Changing a nanobody against a Saprospira grandis repeat protein

The starting design is a 113-residue nanobody that sits against a patch of strands and a neighbouring loop on a conserved repeat domain protein from Saprospira grandis. The structures and binding outcomes here all come from computation, and none is measured.

Target: MQDSSIVVKMEKPRNAAAPTAFTPNNDGNNDRFFIQGDEKVEQVLVFRVYDRWGELVYEGVDLDPNDPQQGWDGSFKGKPMNSGVYAWYAEVLYIDGETAVIKGAVNLLR

Starting nanobody: QVQLQESGGGLVQPGGSLRLSCAASGTIDDIDLMGWYRQAPGKERELVASIFDERHPHYAESVEGRFTISRDNVKNTLYLQMNSLKPEDTAMYYCRDIMDNSWGQGTQVTVSS

Co-folded model of the target and the binder:
């Protein structure tokens, strides 16, 4: 009879997140709001941003994480949005095929 | 999947008060953007109040000072206290979880002049 050992290791959490603030003032820093993730995040299936009235001001589908060009520039219908708090929602696909919903708030600072 | 059920509507005289409740079947936490909407006959549905920062409600100008939105995250319930009601407040009132795009069935508020 062969002895067997089972080693259970807690993997690091699969991290996908978004910043709590951004400054879309075209200075090259924090100008875009986008989903960030570690190497276990394969894709952002959907990413939405809402104003305080519940209006959808940004939507992206099938986005790459960590790509500022695949994020919100703080504008809607060609006009810059006011400073304030916006709600966001994302569905993220991990490399193991599982998905998760993440959501939060972001401060747009001008 | 969150289900929302409103209650507390009814018929009230001008100047009266009502408290609407919205019970959620799932957890409501501090980052969930929640709102009350209303639709009067012949009008588009409009936001009445919202709350997504536990400390920062937002109100439509027409109800500010008269209505108070609040939430009890232990009971998973959203409230709308409506004071100094006017006939113009007559509408079907809906609870919404904005980011999930979940709506309740509505509760009627009628303010008779």
């Amino acid at each position: 009879m062969q002895d067997s050992s089972i080693v259970v290791k807690m993997e690091k959490p699969r991290n996908a997140a978004a910043p709590t603030a951004f400054t879309p003032n075209n200075d090259g820093n924090n100008d875009r709001f986008f989903i960030q993730g570690d190497e276990k995040v394969e894709q952002v299936l959907v990413f939405r941003v809402y104003d305080r009235w519940g209006e959808l001001v940004y939507e992206g589908v099938d986005l790459d994480p960590n790509d500022p060009q695949q994020g919100w520039d703080g504008s809607f219908k060609g006009k810059p949005m006011n400073s304030g708090v916006y709600a966001w929602y994302a569905e993220v696909l991990y490399i193991d095929g599982e998905t998760a919903v993440i959501k939060g708030a972001v401060n747009l600072l001008r | 999947q969150v289900q929302l059920q409103e209650s507390g509507g009814g018929l009230v005289q001008p100047g009266g008060s009502l408290r609407l409740s919205c019970a959620a079947s799932g957890t409501i936490d501090d980052i969930d953007l929640m709102g009350w909407y209303r639709q009067a006959p012949g009008k588009e549905r409009e936001l009445v109040a919202s709350i997504f920062d536990e400390r920062h409600p937002h109100y439509a100008e027409s109800v500010e000072g008269r209505f108070t939105i609040s939430r009890d995250n232990v009971k998973n319930t959203l409230y709308l206290q409506m004071n100094s009601l006017k006939p113009e407040d007559t509408a079907m009132y809906y609870c919404r979880d904005i980011m999930d795009n979940s709506w309740g069935q509505g509760t009627q508020v009628t303010v008779s002049s």

Numbering runs sequentially along each chain, with no antibody scheme. The nanobody's CDR2 meets the target loop: S50 hydrogen bonds to the backbone of target R52, F52 rests against target R52 and V85, and H58 touches both R52 and W53, hydrogen bonding to the latter. Framework residue L47 also leans on target W53.

In CDR1, I31 lies against target K103 and G104, while D32 forms a salt bridge with K103. In CDR3, D100 pairs with that same lysine, I98 covers target G54, and M99 lies across target Y50, A87 and Y89. Every change below is in the nanobody, and each variant is compared with the parent, meaning the best design so far.

Is the variant with H58D, M99L and D100E better, worse or the same as the parent? Prediction: about the same, so the parent stays. In CDR2, D58 trades histidine's hydrogen bond to target W53 for a salt bridge with target R52. In CDR3, L99 keeps methionine's contacts and adds target K103, while E100 preserves the salt bridge there. These look like exchanges of similar value, though gains and losses could be cancelling.

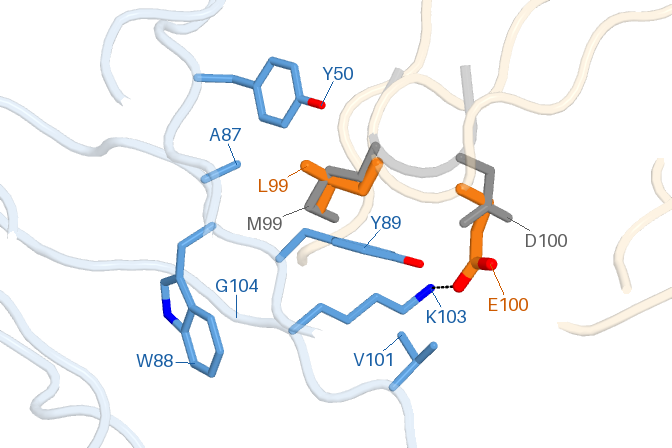
M99L and D100E near target Y50, A87, Y89 and K103, with old side chains in gray, new ones in orange and target residues in blue. These views use one predicted model apiece and draw its polar contacts as dashes; only those that persist from model to model count as bonds in the text.

If we make L33S, S50F and F52P, do we lose affinity? Prediction: yes, affinity falls. The variant has no reliable placement on the target, so its contacts cannot be read. L33 in CDR1 only grazes the target in the parent. The CDR2 changes are likelier suspects, putting a bulky ring where serine bonds to the backbone of target R52 and removing the ring that covers target V85.

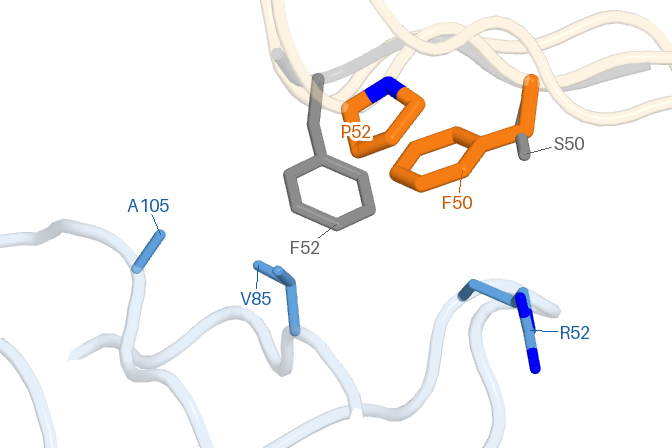
F52P and S50F laid onto the parent's pose, beside target R52, V85 and A105.

What do F52Y, R96Y and D100Y do to binding strength? Prediction: it decreases, and the model cannot settle on a complex. Tyrosine at 100 gives up the charge that pairs with target K103, and tyrosine at 52 brings a hydroxyl toward a largely nonpolar patch. R96 in CDR3 only brushes target G54 in the parent. Any of the three could be responsible.

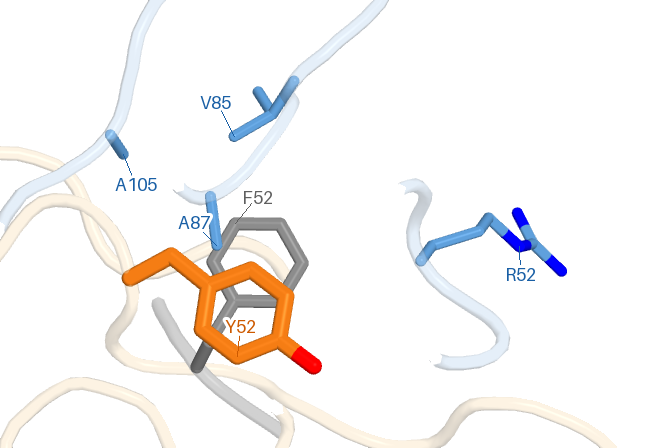
F52Y beside target R52, V85, A87 and A105.

Does the variant with S50Y, F52L and D100Y bind more tightly than the parent? Prediction: no, less tightly. Its position on the target is uncertain. A large ring again replaces the nanobody's small S50, and D100 again loses its charge, while leucine offers target V85 less surface than phenylalanine does. Crowding and lost contacts are both plausible.

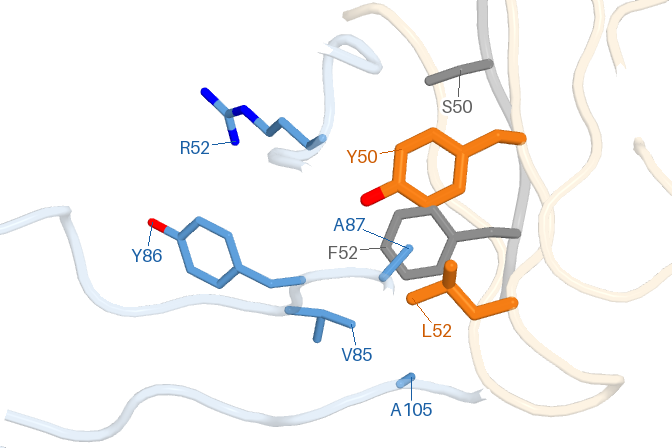
F52L and S50Y near target R52, V85, Y86 and A87.

Do I31E, I98Q and M99W leave the design better, worse or the same? Prediction: worse, with no dependable docked structure. Both isoleucines turn polar, giving up greasy contacts with target K103 and G104 in one case and G54 in the other. Tryptophan may also be too broad for the place methionine occupies between target Y50 and Y89.

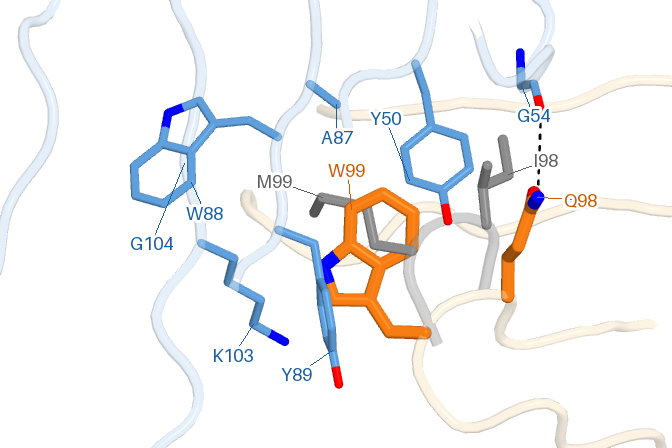
M99W and I98Q near target Y50, G54, A87 and Y89.

Do we lose affinity with F52Y, H58K and R96G? Prediction: yes, it drops, and no convincing complex emerges. Lysine replaces the histidine that bonds to target W53 and would bring a positive charge close to target R52. Repulsion is a reasonable guess, but the added hydroxyl at nanobody position 52 or a floppier CDR3 from glycine could matter too.

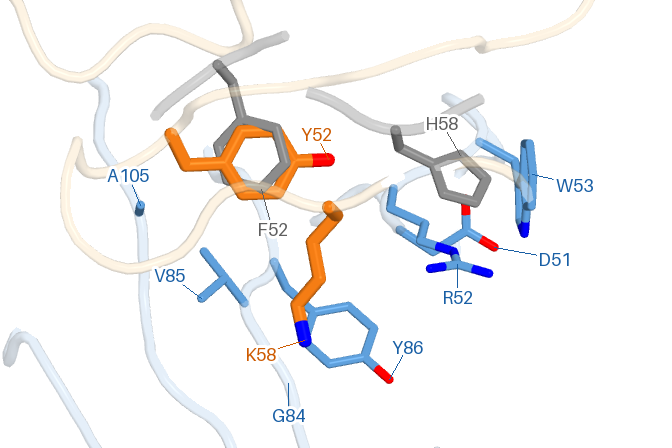
F52Y and H58K near target R52, W53 and V85.

How do H56Y, P57T and H58D affect binding strength? Prediction: it increases greatly, and this variant becomes the parent. All three are in CDR2. H56 has no lasting contact, whereas Y56 reaches target R52 and V85. D58 stays against target R52 and W53 and forms a salt bridge with the arginine, while T57 remains off the target.

An aromatic ring and a carboxylate suit an arginine well, one lying against it and the other balancing its charge. H58D has already appeared in a variant with no net gain, which points toward Y56 or the combination. Removing proline may also let the loop adjust.

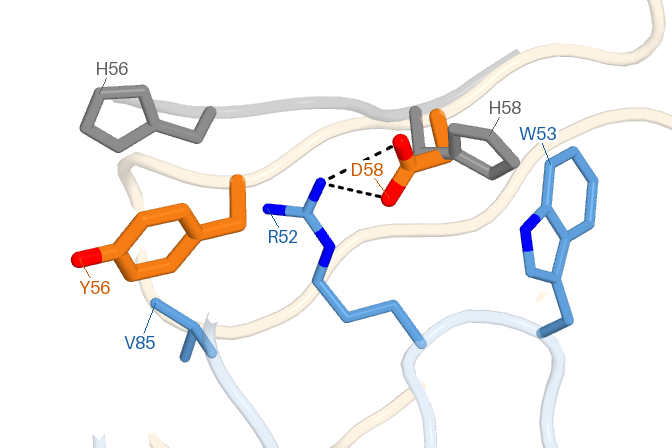
H58D and H56Y beside target R52, W53 and V85.

Does adding I31N, L33Y and I98R give tighter binding than the new parent? Prediction: no, far weaker, and the model cannot place the variant with confidence. In the parent, I31 touches target K103, L33 touches target R52, and I98 touches target Y50 and G54. Making these compact nonpolar residues polar, bulky or charged probably spoils the fit, though their effects cannot be separated.

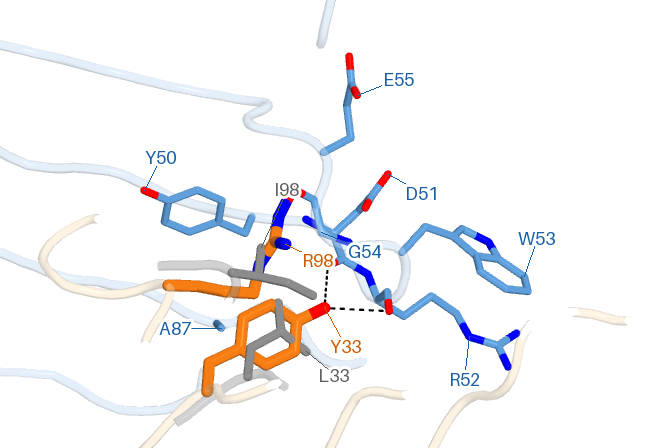
L33Y and I98R near target Y50, D51, R52 and G54.

Is the R55E variant better, worse or the same as the parent? Prediction: better, and the change is carried forward. This CDR2 position makes no steady target contact as either residue. Elsewhere, L33 gains target Y50 and A87, and F52 gains target Y86. The effect seems indirect: the charge reversal may reshape the loop or suit a surface bearing R52 and K103.

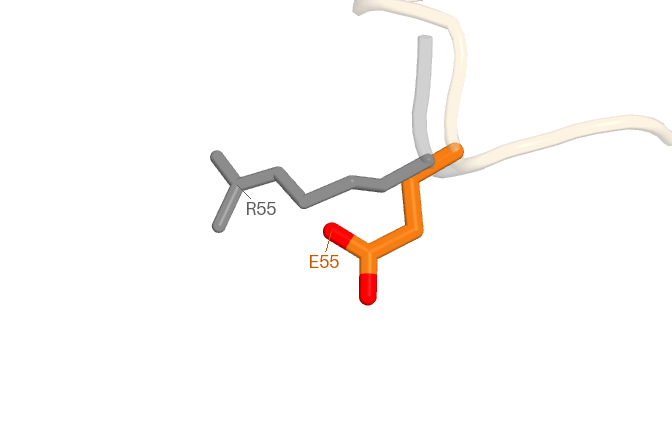
R55E, with no target residue close enough to be drawn.

If we make F52L alone, does affinity fall? Prediction: yes, sharply. The nanobody's phenylalanine now spans target V85, Y86, A87 and A105, and leucine keeps only A87. L33 also loses target Y50, and framework A60 loses target W53. In this parent, the broad ring appears to fill a shallow hydrophobic patch that leucine cannot cover.

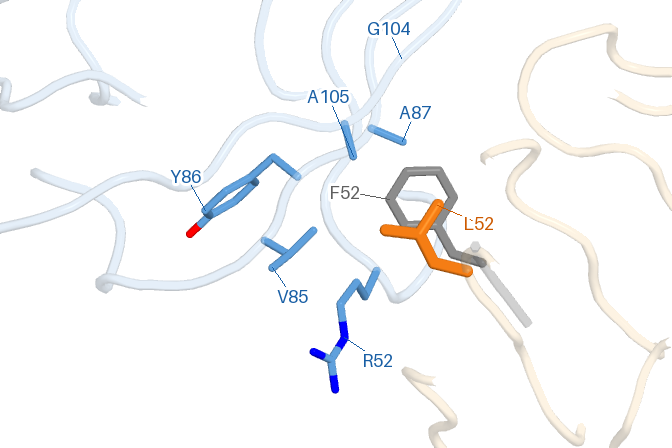
F52L near target V85, Y86, A87 and A105.

What is the impact of D32E, T57D and Y59I on binding strength? Prediction: a large decrease. E32 keeps the salt bridge with target K103, D57 grazes target R52 as threonine does, and I59 loses tyrosine's faint touch on target W53. Those small differences explain little, but the surroundings shift. I31, L33 and Y56 lose target K103, Y50 and R52 respectively. New contacts from D29 to target K103 and from the M99 backbone to target Y50 apparently fail to compensate.

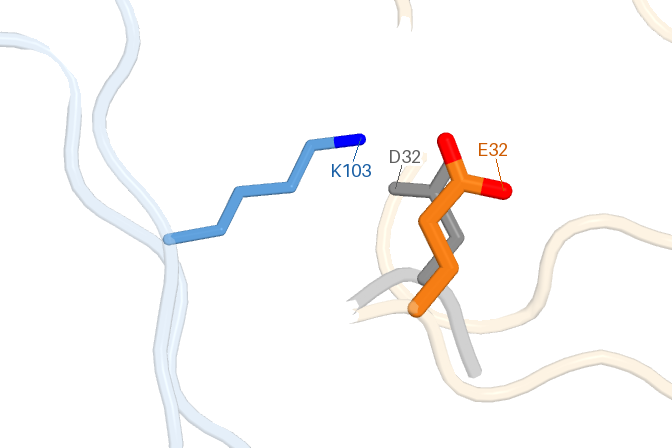
D32E beside target K103.

Does the variant with S50R, Y56W and Y59F hold the target more tightly? Prediction: no, much less tightly, with no trustworthy binding arrangement. Arginine replaces the serine bonded to the backbone of target R52, likely adding both crowding and repulsion. Tryptophan enlarges the ring that lies against target R52 and V85, while F59 removes a hydroxyl at the edge of the site.

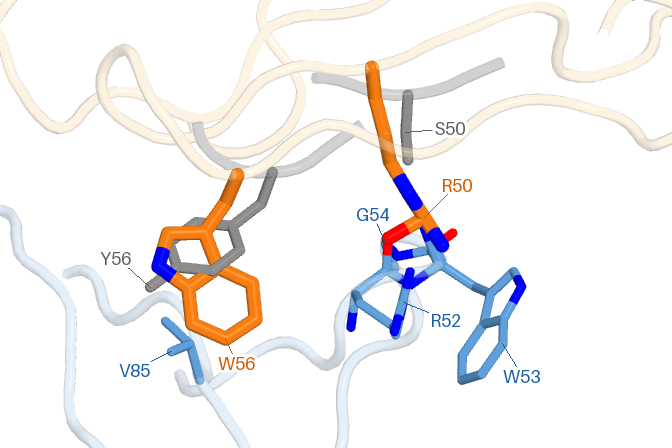
S50R and Y56W near target R52, W53 and V85.

Is M99L on its own better, worse or the same? Prediction: far worse. Leucine still touches target Y50, A87 and K103 but lets go of Y89, and L33 loses target Y50. Methionine's longer, flexible chain may span this patch more easily. Leucine does reach Y89 in the earlier variant with H58D and D100E, so its fit seems to depend on its neighbours.

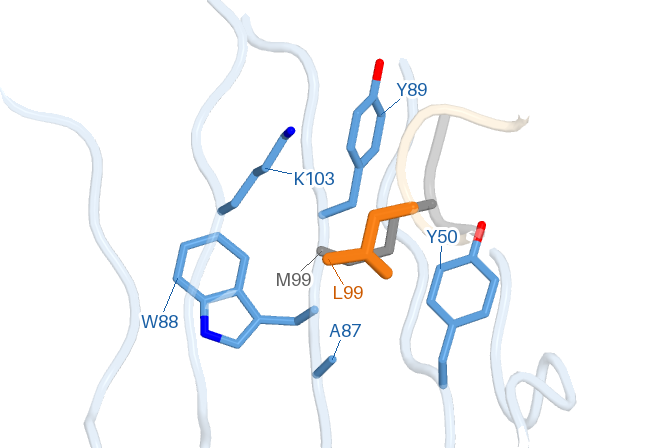
M99L among target Y50, A87, Y89 and K103.

Do I31G, L33V and T57S cost affinity? Prediction: yes, a great deal, and the complex becomes uncertain. All three shrink a side chain. Glycine removes the bulk lying against target K103 and G104, and valine shortens the leucine that reaches target Y50, R52 and A87. Since T57 hardly meets the target, lost CDR1 packing is the likelier cause.

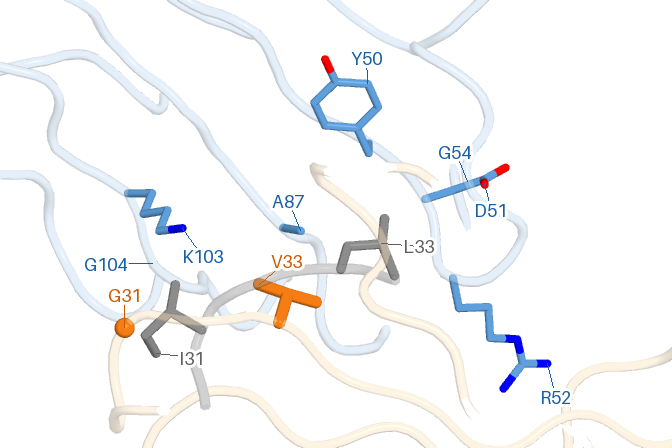
L33V and I31G near target Y50, R52, A87, K103 and G104.

What do D53L, M99L and D100E together do to binding strength? Prediction: it increases, and this variant becomes the parent. In CDR2, L53 settles against target A105, which aspartate only skims. D100 has no steady contact by now, but the longer E100 forms a salt bridge with target K103. L99 keeps all of methionine's partners, including target Y89, although L33 loses target Y50.

Because M99L alone is predicted to hurt, the gain probably comes from the nonpolar contact at 53, the restored salt bridge, or both.

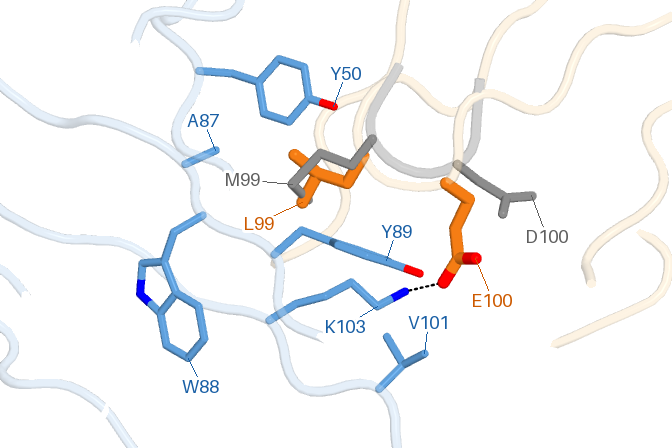
M99L and D100E near target Y50, A87, Y89 and K103.

Does the variant with L53M, Y59V and L99G bind more tightly than this parent? Prediction: no, far less tightly. Glycine abandons leucine's packing against target Y50, A87, Y89 and K103. M53 only skims target A105, and both position 59 and A60 lose touch with target W53. The backbones of G99 and I98 find hydrogen bonds to target R48 and Y50, and L33 regains Y50, but these seem a poor trade for the lost hydrophobic surface.

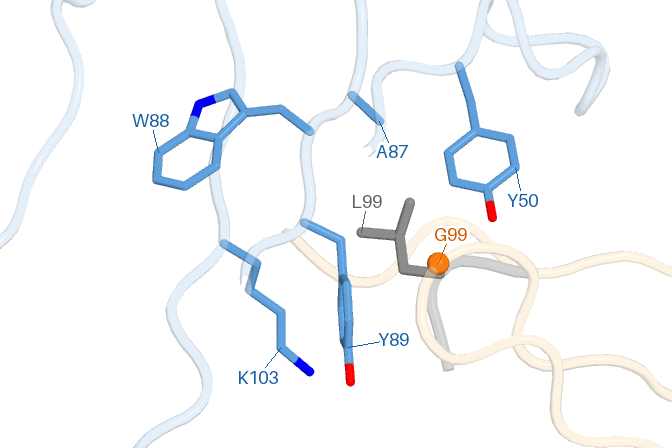
L99G near target Y50, A87, Y89 and K103.

Is the E100R variant better, worse or the same as the parent? Prediction: much worse. The salt bridge with target K103 gives way to two positive charges close together, and A60 loses target W53. As a lone change, this is good evidence that positive charge is unwelcome here, although it does not separate repulsion from the loss of the bridge.

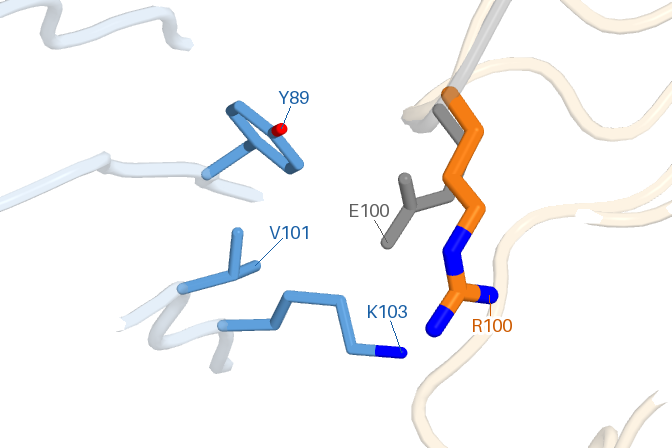
E100R near target Y89, V101 and K103.

If we make D30K, I31Y and F52L, do we lose affinity? Prediction: no, it is roughly kept, and the parent stays. K30 remains off the target, and Y31 covers target K103, G104 and A105 as isoleucine does. L52 touches target R52 and A87 but gives up V85, Y86 and A105, and A60 loses target W53. Meanwhile, D29, D32 and E100 gain packing against target K103. That packing, or the L53 now next door, may explain why F52L is tolerated here.

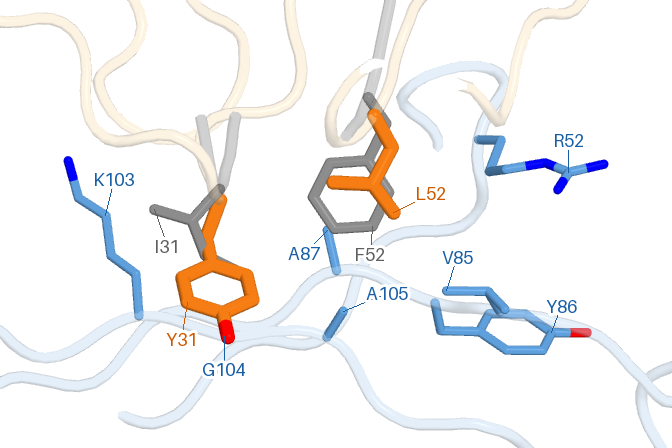
F52L and I31Y near target R52, V85, A87, K103 and A105.

The best design overall carries D53L, R55E, H56Y, P57T, H58D, M99L and D100E. It is predicted to bind far better than the start, and its modelled interface is confident.

Final nanobody: QVQLQESGGGLVQPGGSLRLSCAASGTIDDIDLMGWYRQAPGKERELVASIFLEEYTDYAESVEGRFTISRDNVKNTLYLQMNSLKPEDTAMYYCRDILENSWGQGTQVTVSS

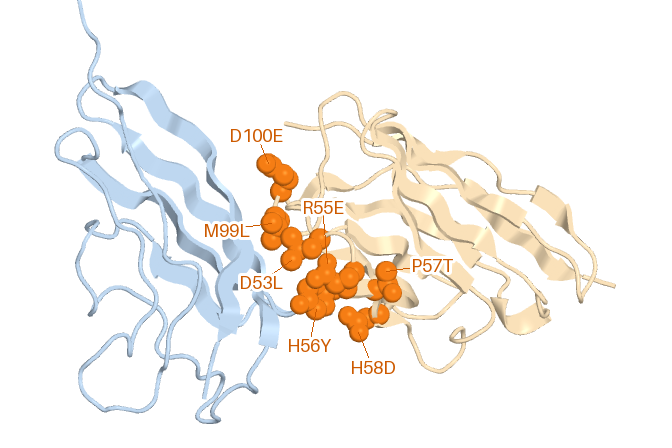
The whole final complex, with the target in pale blue, the nanobody in pale orange and side chains that differ from the start as orange spheres.

The predictions favor a binder that pairs acids with the target's two positive residues and covers the nonpolar surface between them. Around target R52 and W53, that means a small serine at nanobody position 50 to bond with the backbone, tyrosine at 56 and aspartate at 58, with framework L47 and A60 against the tryptophan. At target K103, it means D32 and E100, with a substantial side chain at 31. Glutamate is also preferred to arginine at 55, despite making no steady contact.

Across the strands, the predictions favor phenylalanine at nanobody position 52 over target V85, Y86, A87 and A105, with L53 and L33 alongside. I98 covers target Y50 and G54, and position 99 needs a hydrophobic side chain that reaches from target Y50 to Y89.

The clearest thing to avoid is positive charge at 100. Bulky residues at 50, and polar or shrunken ones at 31, 33, 98 and 99, also look unfavorable, though they appear only alongside other changes. Leucine at 52 or 99 calls for care, since each is predicted to weaken binding greatly alone and is tolerated only in certain combinations.